Tuning a minibinder against a Copia-like domain

The target is a retrotransposon Copia-like N-terminal domain-containing protein from Phaseoleae.

Target sequence: MASLGPILPISGTPTITTEKLNGKNYLSWAASMELWFLGQGYHNHLEMEDPEGSDESRAKWKKLDFQLCVVLWQSVETGILGTLRAFKTCYSFWKKAQNIYANDI

Starting minibinder: NAEQSIIRSVKQLLDLVEMLREMRRNGRSSDSHHSHWRMFLRRIFRSLFDRLIHRLYRRLRRHGRNPEFVRRVRRIIRRLEKQFDQELDEMEQS

Predicted starting complex, target first:
């Protein structure tokens, strides 16, 4: 199979941000990721871990949430991913990234 | 629809901030050392940003039937405002 990699913004979800999250760009990274989640209709995955509902709807939520969490994993520099990969929900990942990097100091 | 149009407007604002960041980075490492170009660009970017954000807030008011959407967009805008102000301050200080 030919290696296509992330080439175009339309075809590549991993190209949501200009730069991957590093120790110096949290505001830009967070704005880009939040806007993407909002545009996809998934912003609530950044705000809560488990919605109210039937067991079936919560299971569907968790399946989608993990797929979105993989998008978040792909959006950070490899040196940072080791710290953040333990967080397997969008909410926990998002809050941890915010806790570590939001003050940029 | 109206929400998608607002999202595209926020993307324009984000692109402007990223353009400023890129230009500031290149200006520090390029052959340009004249501070008058930085002050000129600062005024242009400030003007563009202010016009875009003014128009965006007016659009939010007209289409604010979804308060959660408006709240989420406002949070994104505030991140961009903070980033933009930091980039402009860095241009002025250097």
């Amino acid at each position: 199979m030919a290696s296509l990699g992330p080439i175009l913004p339309i075809s590549g979800t991993p190209t949501i941000t200009t730069e991957k999250l590093n120790g110096k760009n949290y505001l830009s990274w967070a704005a880009s990721m939040e806007l993407w989640f909002l545009g996809q209709g998934y912003h609530n995955h950044l705000e809560m871990e488990d919605p109210e509902g039937s067991d079936e709807s919560r299971a569907k939520w968790k399946k989608l949430d993990f797929q979105l969490c993989v998008v978040l994993w792909q959006s950070v520099e490899t040196g940072i991913l080791g710290t953040l990969r333990a967080f397997k929900t969008c909410y926990s990942f998002w809050k941890k990234a915010q806790n570590i990097y939001a003050n940029d100091i | 629809n109206a929400e998608q149009s607002i999202i595209r407007s926020v993307k324009q604002l984000l692109d402007l901030v990223e353009m400023l960041r890129e230009m500031r980075r290149n200006g520090r490492s390029s052959d340009s050392h004249h501070s008058h170009w930085r002050m000129f660009l600062r005024r242009i970017f400030r003007s563009l940003f202010d016009r875009l954000i003014h128009r965006l807030y007016r659009r939010l008011r007209r289409h604010g039937r979804n308060p959660e959407f408006v709240r989420r967009v406002r949070r994104i805008i505030r991140r961009l405002e903070k980033q933009f102000d930091q980039e402009l301050d860095e241009m002025e200080q250097s």

Everything said here about structures and binding comes from computer prediction, not from measurement.

The first step gives the binder lysine in place of Arg21 and tyrosine in place of Arg79. Predicted affinity barely moves. Lys21 forms a hydrogen bond to the target's Ser28, while the binder's Glu18 loses its own. Tyr79 still rests on the target's Leu27, Ala30 and Ala31 but cannot keep arginine's salt bridge to Glu34. Gains and losses may cancel, and the starting design stays.

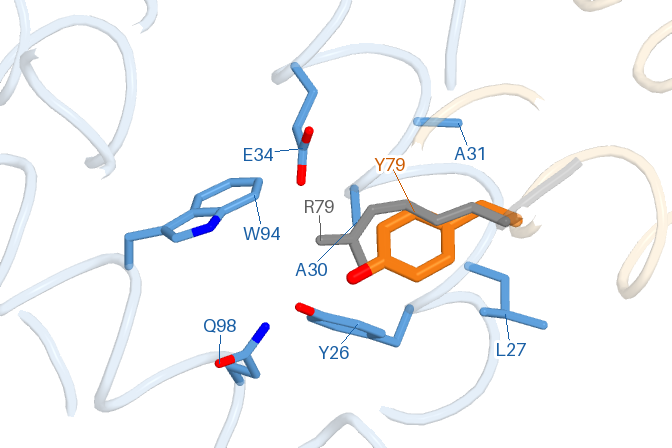
Tyrosine in place of Arg79 near Leu27, Ala30 and Glu34, with the old side chain gray, the new one orange and target residues blue. Only one of the repeated predictions is pictured each time, with dashes for its possible hydrogen bonds; the text follows the consensus of the predictions, so the two can differ.

Next come asparagine in place of Glu18 and isoleucine in place of Arg72. Predicted affinity increases. In the binder's first helix, Asn18 bonds to the target's Ser28 and adds packing on Thr18. In the third, Ile72 gives up a hydrogen bond to the target's His43 and a salt bridge to Glu47, but still packs on Leu38 and His43. A compact, greasy side chain may suit that patch, though either swap could be responsible. Both carry forward into the best design so far.

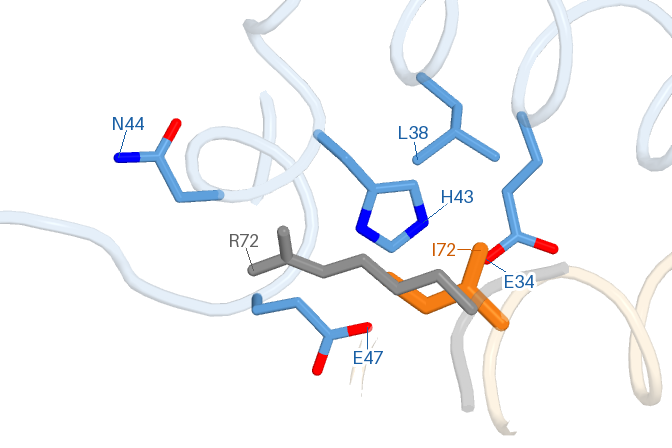
Isoleucine in place of Arg72, beside the target's Leu38, His43 and Glu47.

With histidine in place of Arg21 and tyrosine in place of Leu80, predicted affinity decreases sharply. The binder shifts on the target. Arg21's salt bridge to the target's Glu19 disappears, position 80 leaves the target's Ala31, and both new rings land on its Leu27. Tyrosine may be too bulky for leucine's spot. Neither swap is kept.

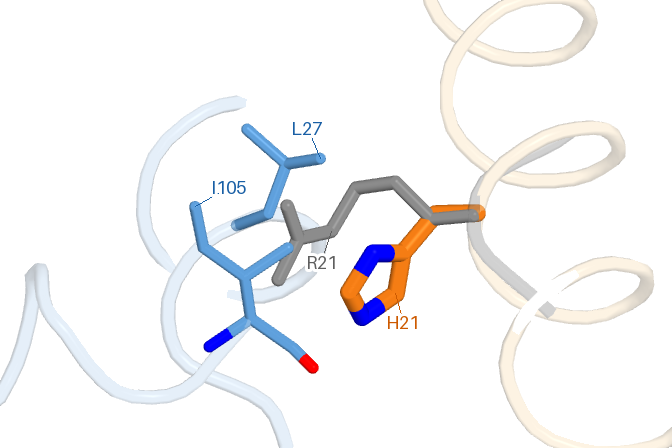
Histidine in place of Arg21 with the target's Leu27 and Ile105, the old binder laid onto the new pose.

Step four tries tryptophan in place of Lys11 and leucine in place of Ile72, and predicted affinity falls a long way. Lysine touched the target's Leu35, and tryptophan adds Ser32 and Trp36. Leu72 keeps isoleucine's partners, while the binder's Asn18 slips off the target's Thr18. These contacts do not explain so large a loss, and the pair is dropped.

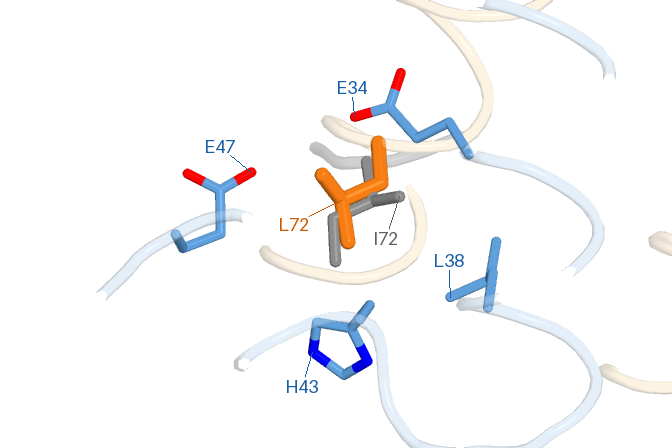
Leucine in place of Ile72, near the target's Leu38 and His43.

Glutamate in place of Ile7, together with arginine in place of Ile76, brings a large decrease in predicted affinity. No reliable bound arrangement emerges. Ile7 lay against the target's Leu35 and Leu38, and Ile76 against its Ala31, Glu34 and Leu35. Burying charges on this mostly oily surface probably costs too much, so both isoleucines stay.

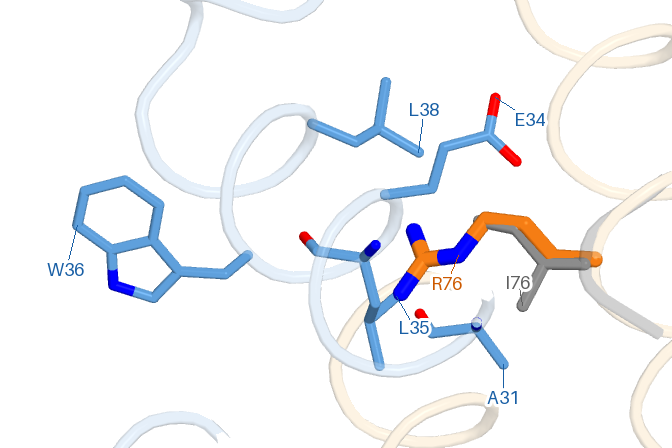
Arginine in place of Ile76 by the target's Ala31, Glu34 and Leu35, with the variant laid onto the earlier pose.

Isoleucine in place of Gln4 and leucine in place of Arg79 leave predicted affinity about level. Gln4 only grazed the target's Gly39, and isoleucine finds no lasting partner. Leu79 sits on the target's Ala30 and Ala31, giving up Leu27 and the Glu34 salt bridge. That bridge again looks dispensable, but the best design so far is unchanged.

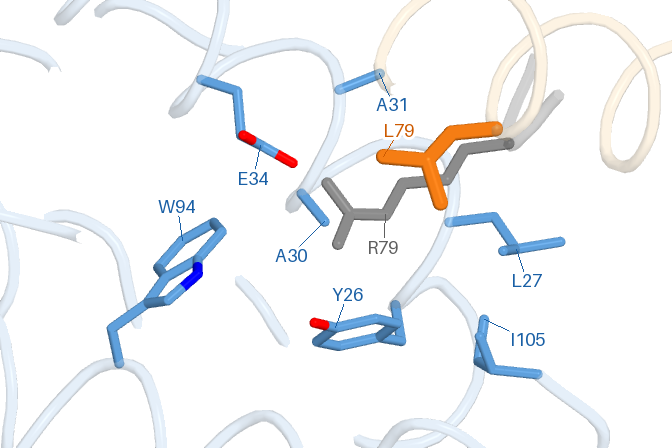
Leucine in place of Arg79, near the target's Leu27, Ala30, Ala31 and Glu34.

Step seven puts phenylalanine in place of Ile7 and lysine in place of Ile72. Predicted affinity decreases. The ring covers the target's Leu35 and Leu38 as before and reaches Gly39, but the binder's Lys11 loses Leu35. Lys72 lies on the target's Leu38 and His43 without restoring arginine's old salt bridge. Crowding or a poorly paired charge could be to blame, and both swaps are set aside.

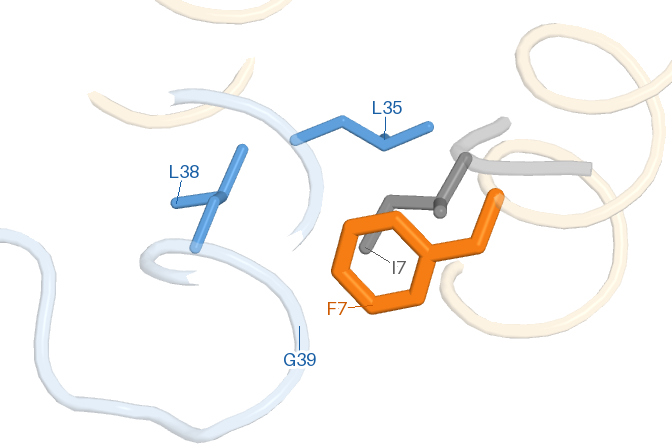
Phenylalanine in place of Ile7, with the target's Leu35, Leu38 and Gly39.

With alanine in place of Val10 and isoleucine in place of Leu14, predicted affinity increases. Ala10 still touches the target's Leu35, and Ile14 now reaches it while keeping leucine's contact with Ser32. The binder's Lys11 lets go of Leu35, and its Gln83 gains a hydrogen bond to the backbone of the target's Ser28. The swaps sit one helical turn apart, so the smaller alanine may make room for a closer fit. Both join the best design so far.

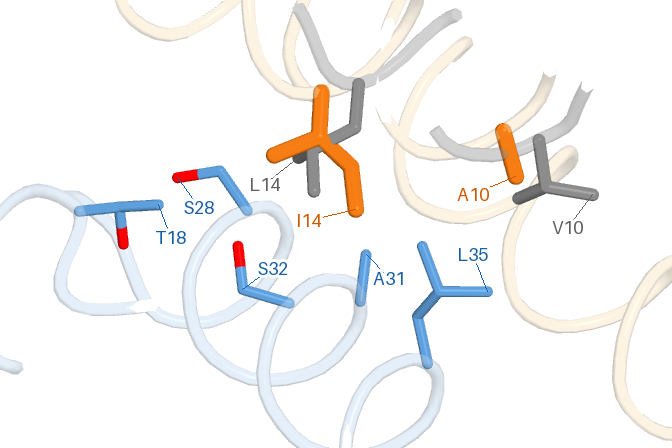
Alanine in place of Val10 and isoleucine in place of Leu14, near the target's Ser32 and Leu35.

Next are isoleucine in place of Val17 and leucine in place of Ile76. Predicted affinity drops steeply. Position 17 only brushes the target's Ser28 either way, and Leu76 has the same partners as isoleucine. However, the binder's Arg79 loses the target's Ala30, and its Gln83 loses the backbone bond. A change in side-chain shape may unseat the third helix. The pair is discarded.

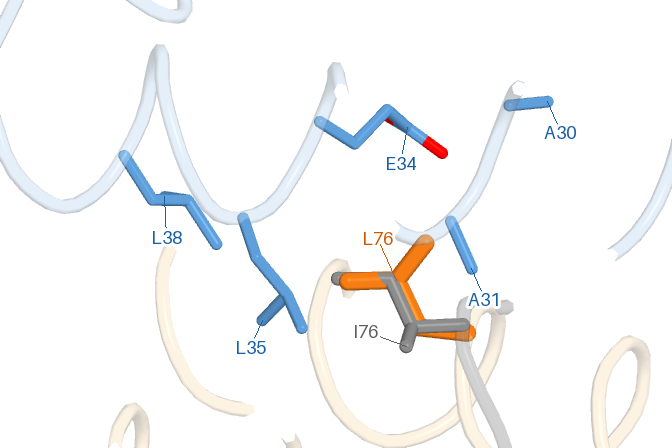
Leucine in place of Ile76, against the target's Ala31, Glu34 and Leu35.

Step ten combines lysine in place of Ile7 with isoleucine in place of Val17. The decrease in predicted affinity is large, and the binder has no trustworthy placement. Ile7 had covered the target's Leu35, which offers nothing to a charged side chain. That is a plausible cause, but Ile17 is not cleared, and neither swap stays.

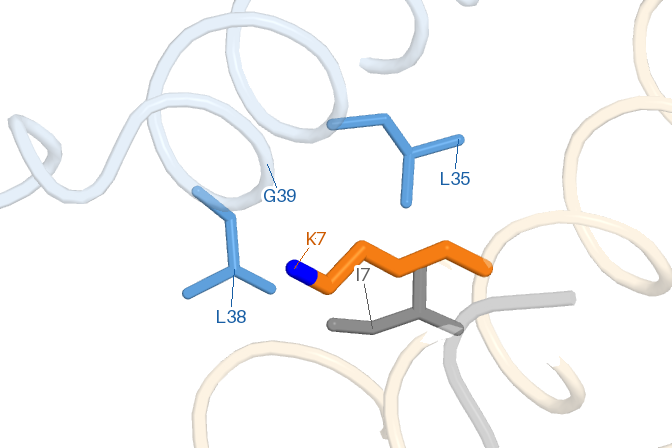
Lysine in place of Ile7, near the target's Leu35, Leu38 and Gly39.

Pairing lysine in place of Ile7 with leucine in place of Ile76 also sends predicted affinity far down. The complex is too uncertain to assign contacts. Both original residues touched the target's Leu35, so this pair may disturb that patch from both sides. No one swap is common to this step and the previous two, which suggests more than one is harmful. The best design so far stands.

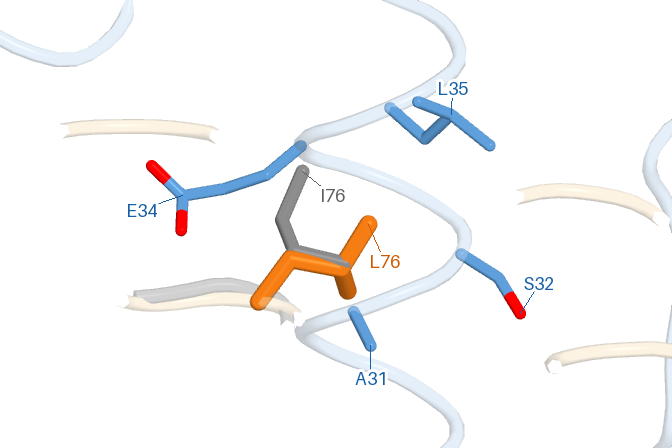
Leucine in place of Ile76 by the target's Ala31 and Leu35, with the variant laid onto the earlier pose.

Histidine in place of Ile14 and isoleucine in place of Arg79 produce a marked decrease in predicted affinity. His14 trades packing on the target's Ser32 and Leu35 for hydrogen bonds to Ser28 and Ser32. Ile79 keeps only the target's Leu27, and the binder's Arg21 and Arg75 lose their bridges to the target's Glu19 and Glu47. Since position 79 tolerated other uncharged residues, histidine is the likelier culprit. Both are left behind.

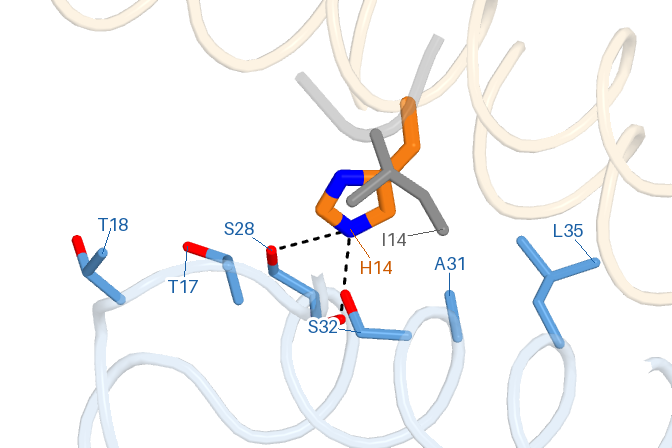
Histidine in place of Ile14, with the target's Ser28, Ser32 and Leu35.

Step thirteen brings alanine in place of Ile7 and methionine in place of Glu68. Predicted affinity decreases greatly. Methionine removes a negative charge beside the target's Glu47, which might be expected to help, but hardly makes contact. Alanine is too short to cover the target's Leu35 as isoleucine did, and that lost packing may dominate. Neither is adopted.

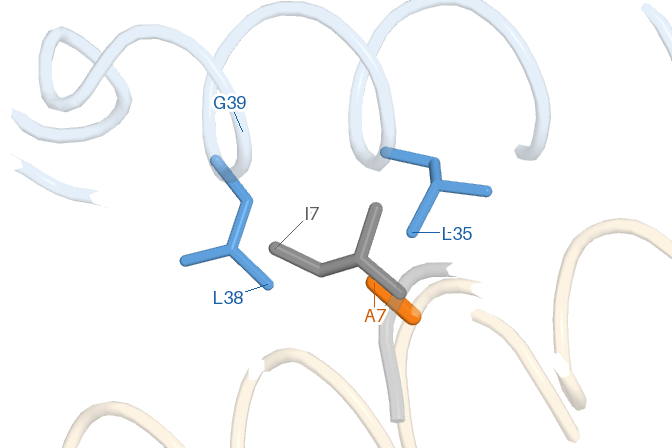
Alanine in place of Ile7, near the target's Leu35 and Leu38.

With glutamine in place of Ala10 and serine in place of Glu68, predicted affinity is much lower. The prediction settles on no dependable binding arrangement. Glutamine is long and polar for a spot where valine and alanine both sat against the target's Leu35. Serine removes the like charge near the target's Glu47 but may weaken the binder's helix. This pair is dropped too.

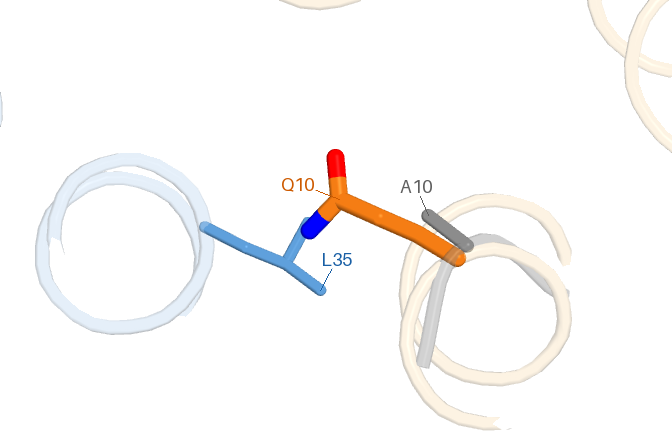
Glutamine in place of Ala10 by the target's Leu35, with the variant laid onto the earlier pose.

Tyrosine in place of Arg21 and proline in place of Lys82 decrease predicted affinity substantially. Arg21 bridged to the target's Glu19 and packed on Asn25, whereas tyrosine only skims Lys24. Pro82 loses lysine's contact with the target's Leu27, and the binder's Arg79 comes away from Leu27 and Ala30. Proline lacks the backbone hydrogen a helix needs, so it may distort this stretch. Neither swap is retained.

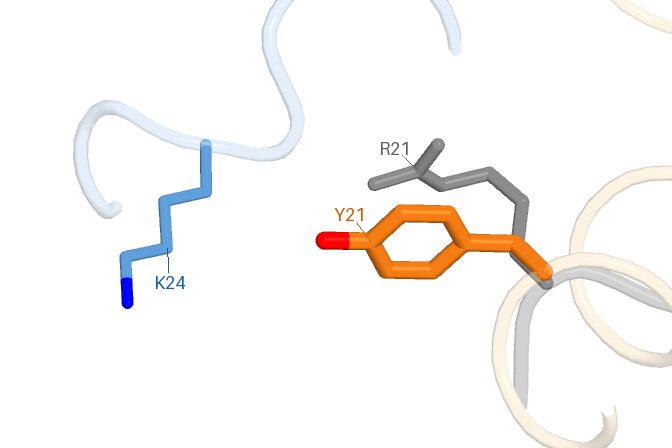
Tyrosine in place of Arg21 near the target's Lys24, with the old binder laid onto the new pose.

Methionine in place of Arg21 and aspartate in place of Glu68 leave predicted affinity essentially unchanged. Met21 keeps the packing on the target's Asn25 without the Glu19 salt bridge, and the shorter Asp68 no longer stays near the target's Glu47. A flexible chain may matter more than charge at position 21. The best design so far remains.

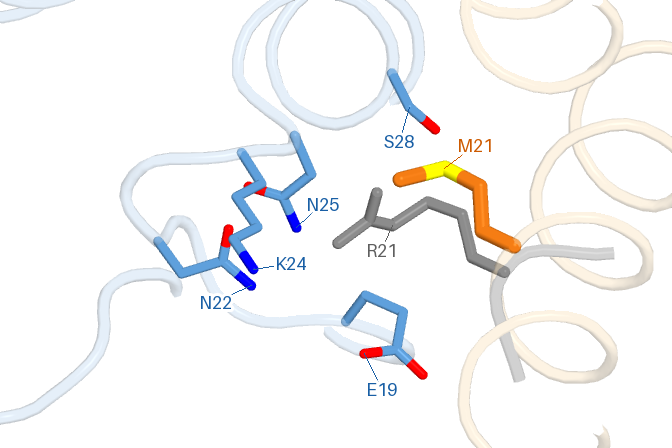
Methionine in place of Arg21, near the target's Glu19 and Asn25.

The overall best comes from step eight. It carries Ala10, Ile14, Asn18 and Ile72, and its predicted affinity is far above the starting design's, with a confidently modelled interface.

Final minibinder: NAEQSIIRSAKQLIDLVNMLREMRRNGRSSDSHHSHWRMFLRRIFRSLFDRLIHRLYRRLRRHGRNPEFVRIVRRIIRRLEKQFDQELDEMEQS

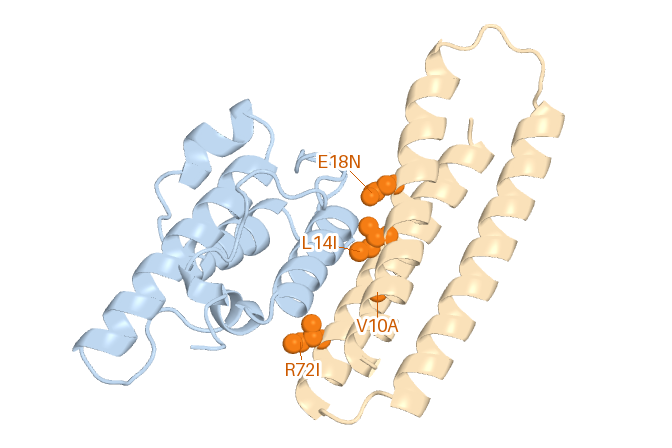
The whole final complex, with the target pale blue, the binder pale orange and the changed side chains as orange spheres.

The predictions favor a snug, nonpolar cover over the target's Ala31, Leu35 and Leu38. The binder supplies it with isoleucines at 7, 14, 72 and 76, a small alanine at 10, Phe69 and Leu80. Every variant that replaces Ile7 or Ile76 fares worse, although swaps always come in pairs, so individual effects remain inferences.

Around that core, the favored design sets Asn18 against the target's Thr18, and Arg79, Lys82 and Gln83 against its Leu27. Binder arginines at 21, 25, 71, 75 and 79 meet the target's Glu19, Glu34 and Glu47. The bridges from 21 and 79 appear optional, and removing the charge at 68 brings no evident gain. The predictions argue against charged or polar residues in the core, extra bulk beside the target's Ala31 and Leu35, rings at binder position 21 and proline in the third helix.